Designing a minibinder against Rhizobium RepC

A glutamate stands out near one end of this site on RepC, a replication initiation protein from Rhizobium. Beyond it runs a mostly helical surface of small residues, hydrophobic patches and arginines. A helical minibinder of 93 residues was edited against that surface, and each variant was compared with the template, meaning the best design up to that point. All structures and outcomes here were predicted by a model, and none was measured.

Target sequence (possibly one domain of the protein): MPDDDIVNVSLPLLRSALVHLSQMVPEVFDHWAVFRSSGGLLCRLCYVNPQVYQEAVEVLGQDLAIVALALTAERNADGSVLNPGGYLRELINRRRQGTLRLSRSLFGMASSIRKVH

Starting binder: SEEERKKEMRKAIKKGYKEKRGEFKKVDTGDSGEEIAAKFKAAVKAAETEEELEAAFESFANSVKDEDTLEEALMKLSSSELLVLILFLYFGN

This is the structural model for those sequences.
Amino acid sequence: MPDDDIVNVSLPLLRSALVHLSQMVPEVFDHWAVFRSSGGLLCRLCYVNPQVYQEAVEVLGQDLAIVALALTAERNADGSVLNPGGYLRELINRRRQGTLRLSRSLFGMASSIRKVH
Amino acid sequence: SEEERKKEMRKAIKKGYKEKRGEFKKVDTGDSGEEIAAKFKAAVKAAETEEELEAAFESFANSVKDEDTLEEALMKLSSSELLVLILFLYFGN
Repeated sequence: MPDDDIVNVSLPLLRSALVHLSQMVPEVFDHWAVFRSSGGLLCRLCYVNPQVYQEAVEVLGQDLAIVALALTAERNADGSVLNPGGYLRELINRRRQGTLRLSRSLFGMASSIRKVH
Repeated sequence: SEEERKKEMRKAIKKGYKEKRGEFKKVDTGDSGEEIAAKFKAAVKAAETEEELEAAFESFANSVKDEDTLEEALMKLSSSELLVLILFLYFGN
């Protein structure tokens, strides 16, 4: 189940994996209701058209969509994604194809940070 | 610093509230800013959905009758609670 892909995604995991967002707007990871409500702020931070994010919500559902947006904002902030709107559209397309694996990406990012130190 | 961050958040909230003041009912419940803040803190803590969080915001915004009450309430809030107000003032539907 695609929604089961994020069942084990916790606020501590998000905080650990998304280090640039955690420095910029730490409060979004304090509470799930706040995080779920942060779509507009995150779109502003990574220059994603809110209409693209609304498509993400329709296709992925709220919880997967906000996680996908947060990943997009992190990758834009760390310089690895230059076209965040296109990146988010690609994540939406991967969901439609059944190949989206956000939890795997988040665990990988959290592990990479630990290894650096 | 944390204090500077909260100060900037409060400034943004006061600006957003002033720009939107005609959209709020301004129900005079007799509550002080401290009482308004306490109710907001409890509602944010209890909220599980965006709709519940938005309801907490609306209750806060409708209870604040003037700038002095708003300032008193904002001084009692954490940065997380201040962020909730920013989210719905600037990014709400």

1. The first variant combined R5→M and T49→D. R5, in the binder's first helix, made a salt bridge with that glutamate, target E27, hydrogen-bonded to the backbone of M24 and lay against P26. T49, in a loop, only grazed target A33. The result was a large predicted loss, and the binder could not be placed reliably. Methionine can replace neither the charge nor the hydrogen bond of arginine, which makes it the likelier cause, although the aspartate may have contributed.

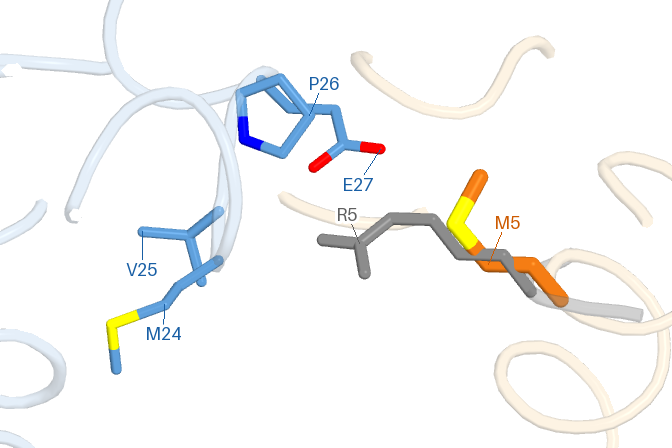
R5→M overlaid on the template's pose near target M24, V25, P26 and E27, with the old side chain gray, the new one orange and target residues blue. Here and below, any dashes link polar atoms that lie close in one sampled model; some don't hold up in repeat predictions, and the text doesn't count them.

2. R5→E, made alone, reversed the charge of the side chain that reached target M24, P26 and E27. Computed binding went down sharply, again with no dependable pose. A glutamate here would face another acid and would have no hydrogen to donate to the backbone, so the arginine probably serves as a polar anchor.

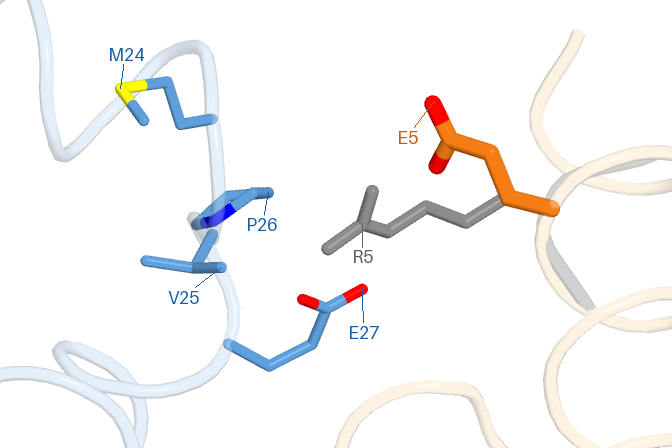
R5→E overlaid on the template's pose beside target M24, V25, P26 and E27.

3. F91→H changed a loop residue near the binder's C-terminus, whose ring rested on target G40, L41 and R44. The variant ranked about level with the template and was not adopted. Histidine kept all three contacts, and binder Y90 gained a backbone hydrogen bond to R44. A more polar ring seemed to cover this patch about as well.

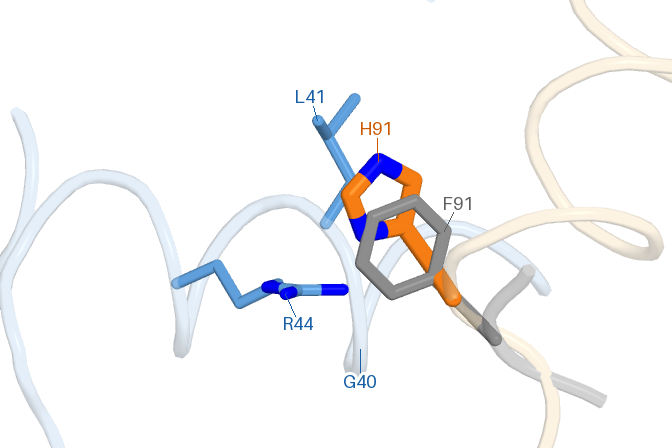
F91→H with target G40, L41 and R44.

4. A47→D, E50→T, S79→T and F88→Q came together. Loop residue A47 brushed target H31 and A33, and E50 in helix 3 lay against target S37. In helix 5, S79 touched and hydrogen-bonded to target E27, while F88 just reached S37. Predicted affinity decreased greatly. Yet T50 hydrogen-bonded to S37, T79 kept its hold on E27, D47 made the same faint contacts as alanine, and only Q88 lost touch. These modest changes did not explain the size of the drop, and no one edit could be blamed.

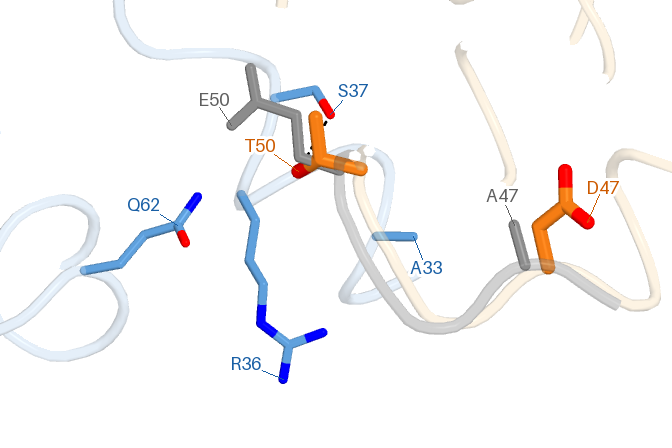
E50→T and A47→D with target A33, R36, S37 and Q62.

5. E50→D shortened the acid lying on target S37, and S79→K replaced the serine hydrogen-bonded to target E27. This variant ranked far lower and had no well-defined binding position. Lysine might look a natural partner for E27, but it may have been too long for a spot within a serine's reach of the target. The aspartate could equally have been responsible.

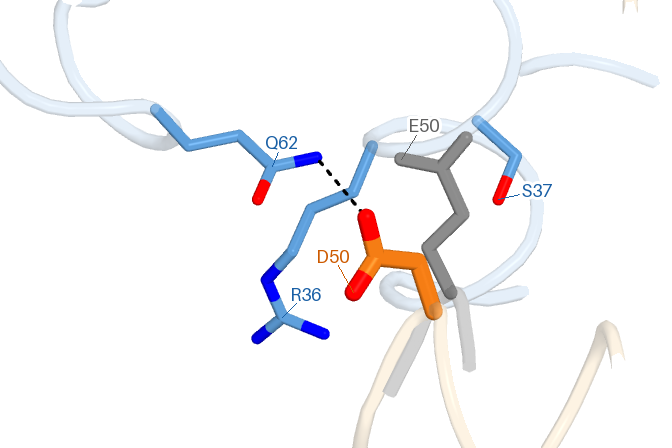
E50→D with target R36, S37 and Q62.

6. F91→L put an aliphatic side chain in place of the ring covering target G40, L41 and R44. It brought a clear predicted loss. Leucine still met L41 and R44 but no longer G40. Since histidine had been tolerated, shape probably mattered more than hydrophobicity: a flat ring can settle over a glycine, where no side chain gets in its way.

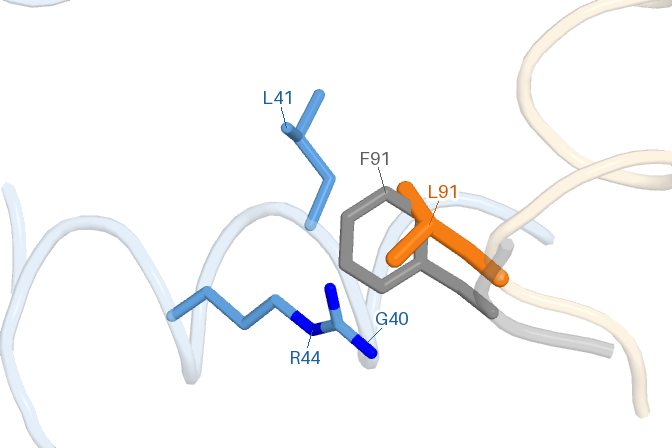
F91→L with target G40, L41 and R44.

7. S79→N was a single edit at the helix 5 serine that touched and hydrogen-bonded to target E27. Computed binding went up, and this variant became the template. Asparagine made the same kinds of contact with the same glutamate, so the contacts alone did not account for the gain. Its amide may offer the carboxylate a hydrogen bond at a better distance or angle.

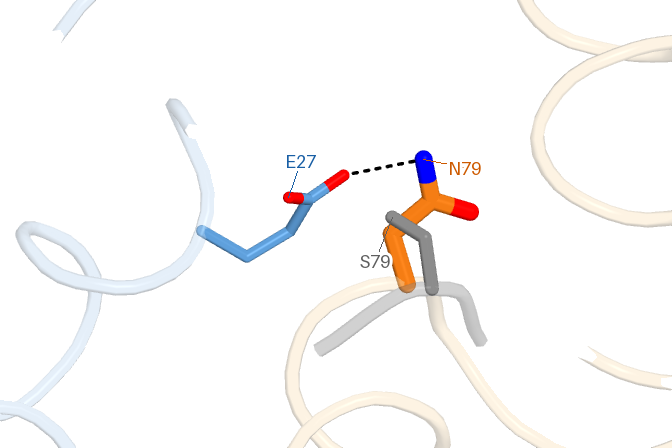
S79→N with target E27.

8. Next came V44→N, A47→S, L53→F and L83→V. The backbone of binder V44, in helix 2, hydrogen-bonded to target H31, and A47 lightly touched H31 and A33. L53 in helix 3 sat on target A33 and V34, and L83 in helix 5 on target E27 and V28. The predicted loss was large, and the complex became uncertain. Phenylalanine may have crowded one contact while valine fell short of another, but the four effects could not be separated.

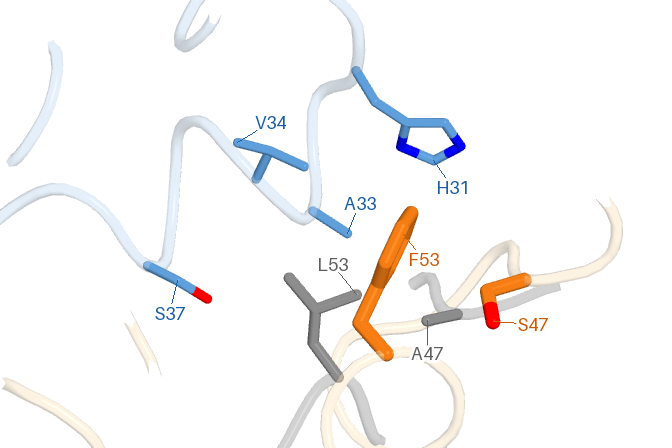
L53→F and A47→S with target H31, A33, V34 and S37.

9. This variant carried E48→D, E50→Q, L53→E and L83→V. Loop residue E48 used its backbone to hydrogen-bond to target R36. E50 lay on target S37, L53 on A33 and V34, and L83 on E27 and V28. Predicted affinity decreased steeply, leaving no trustworthy pose. Pressing a carboxylate against alanine and valine should be costly, so E53 was a plausible cause, though it was not tested alone.

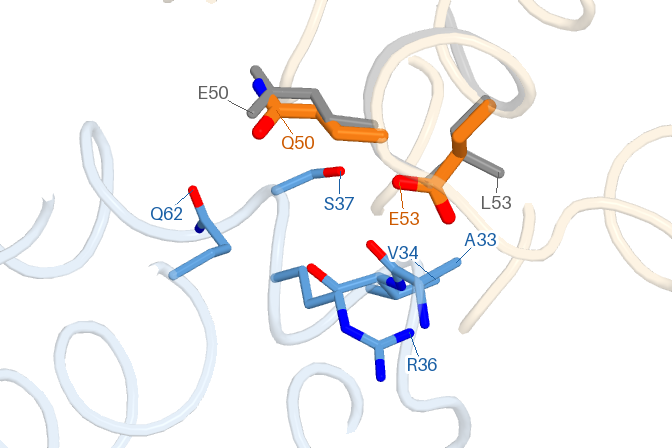
L53→E and E50→Q overlaid on the template's pose with target A33, V34, R36, S37 and Q62.

10. L53→A trimmed the leucine that covered target A33 and V34, with nothing else changed. The variant ranked far below the template. Alanine lost both contacts and only skimmed target S37, against which binder F88 now settled. That new contact evidently did not compensate, suggesting that the leucine's bulk on this small hydrophobic patch was a main support of the interface.

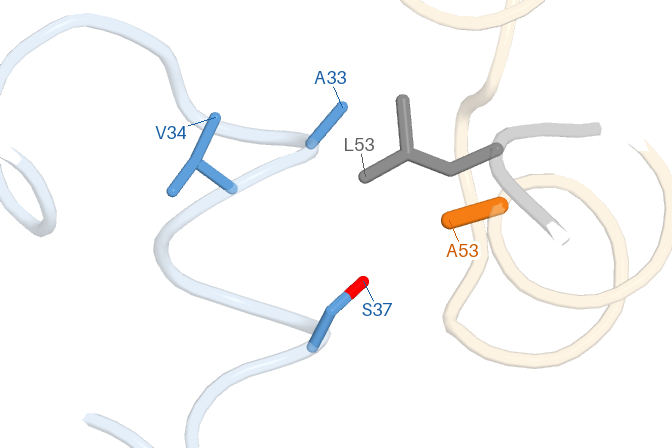
L53→A with target A33, V34 and S37.

11. K45→N was paired with E50→D. K45, in helix 2, had only a glancing contact with target H31, and E50 rested on target S37. Computed binding fell a long way. N45 still grazed H31, whereas D50 lay against target R36 instead of S37. Both variants containing D50 had now fared badly, which cast suspicion on it, but each had carried a second edit.

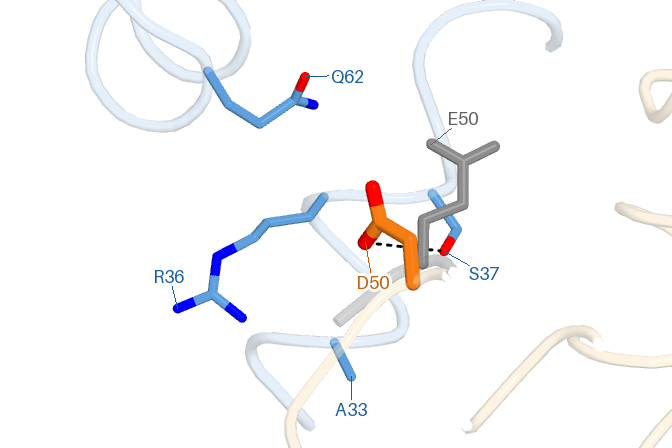
E50→D with target A33, R36, S37 and Q62.

12. K45→P and L53→I altered the lysine at the fringe of target H31 and the leucine on target A33 and V34. Together they gave a large predicted loss, with no reliable placement of the binder. Proline may have distorted helix 2 right beside the backbone hydrogen bond from binder V44. Isoleucine, which branches closer to the backbone, may also have fitted the patch less well than leucine.

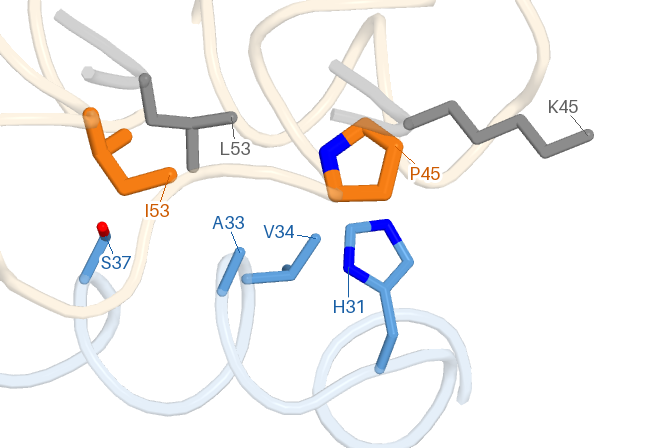
L53→I and K45→P with target H31, A33, V34 and S37.

13. S32→T, E50→S, L83→I and L87→I were introduced at once. Binder S32, in a loop, had no persistent target contact, and E50 lay on target S37. In helix 5, L83 met target E27 and V28, and L87 met S37, S38 and L41. Predicted affinity increased, and all four edits passed into the template. S50 hydrogen-bonded to S37, and binder F88 now rested on S37 too. I83 kept only E27, I87 kept S37 and S38, and T32 stayed off the target. A closer fit around S37 may have helped, but similar contacts had appeared in the losing variants 4 and 10, so no single feature could take the credit.

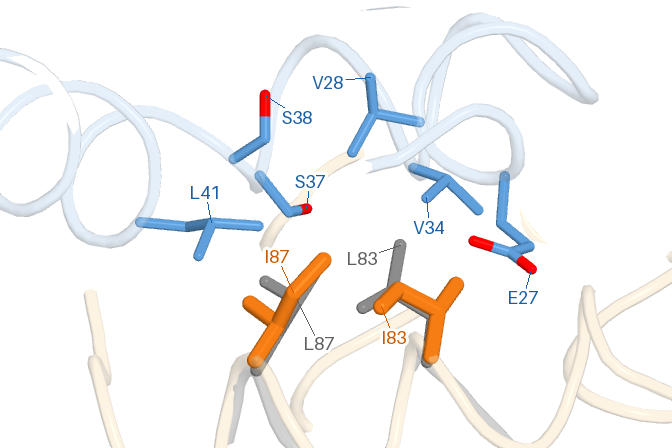
L87→I and L83→I with target E27, V28, V34, S37, S38 and L41.

14. M75→E placed a charge in helix 4, where the methionine made no lasting contact with the target. Computed binding was essentially unchanged, and the template stayed as it was. The glutamate found no partner on the target either, which probably explained the indifference.

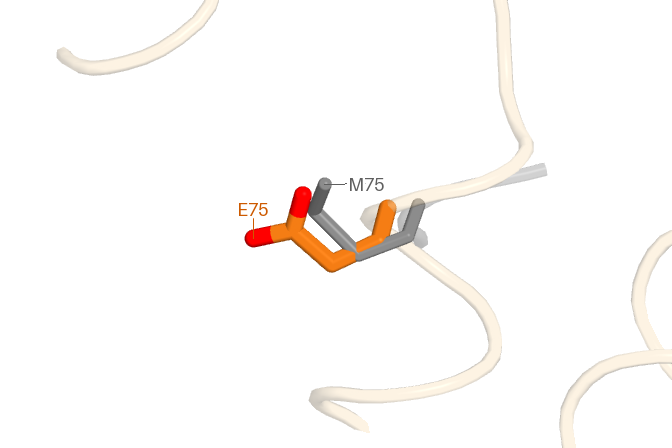
M75→E, with no target residue near enough to draw.

15. R5→H, S50→G, L53→K and F91→L touched sites along the whole interface. R5 held target M24 and E27, S50 hydrogen-bonded to S37, L53 covered A33 and V34, and F91 lay over G40, L41 and R44. The variant ranked much lower, and its pose was unresolved. L91 had already been unfavorable alone, and the other edits presumably weakened the salt bridge, removed a hydroxyl and put a charge on the hydrophobic patch. Their separate shares were unknown.

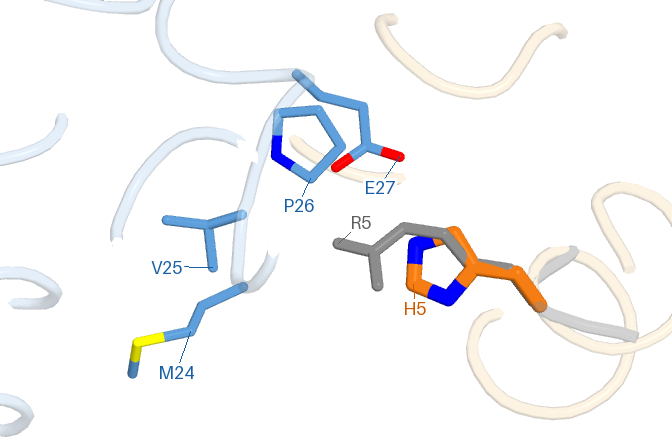
R5→H overlaid on the template's pose with target M24, V25, P26 and E27.

16. E19→A in helix 1 was combined with G92→P in the C-terminal loop, where neither original residue engaged the target consistently. The pair produced a predicted gain and was carried into the template. Neither new residue made a stable target contact, so the interface offered no direct explanation. Alanine may have stabilized its helix, or proline may have stiffened the loop next to binder F91.

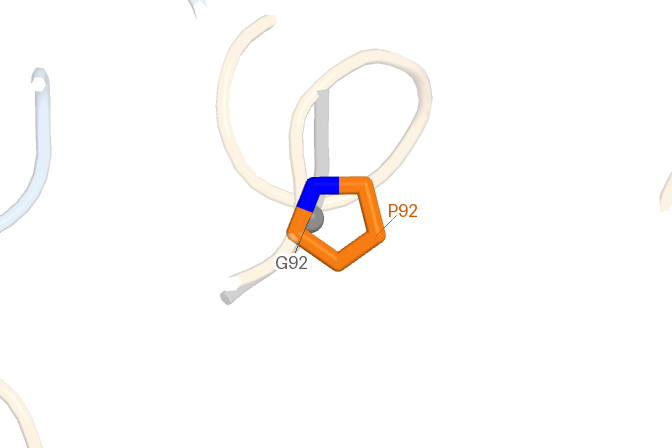
G92→P, with no target residue close enough to show.

The best design overall was variant 16, which ranked far higher than the start and had a confidently predicted interface. It carried E19→A, S32→T, E50→S, S79→N, L83→I, L87→I and G92→P.

Final binder: SEEERKKEMRKAIKKGYKAKRGEFKKVDTGDTGEEIAAKFKAAVKAAETSEELEAAFESFANSVKDEDTLEEALMKLSNSELIVLIIFLYFPN

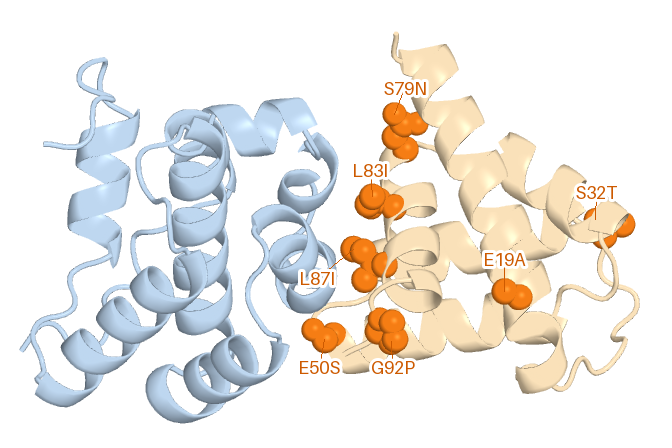
The final complex, with the target pale blue, the binder pale orange and side chains that differ from the start as orange spheres.

Against this target, the predictions favored hydrogen-bond donors around target E27: arginine at binder position 5, which also reached the M24 backbone, and asparagine over serine at 79. They favored keeping leucine at 53 on target A33 and V34, and a flat ring at 91, phenylalanine or histidine, over target G40, L41 and R44. Serine at 50 and isoleucines at 83 and 87 were supported only as part of a group, with S50, I87 and F88 enclosing target S37. Hydrogen bonds from binder S80 to target D30, and from the backbones of binder V44 and E48 to target H31 and R36, persisted but were never tested alone.

The clearest things to avoid were an acid at binder position 5, alanine at 53 and leucine at 91. Aspartate at 50, lysine at 79, valine at 83, proline at 45 and the other replacements at 5 and 53 appeared only in combinations with large predicted losses, so they remained suspect without being individually shown to cause them.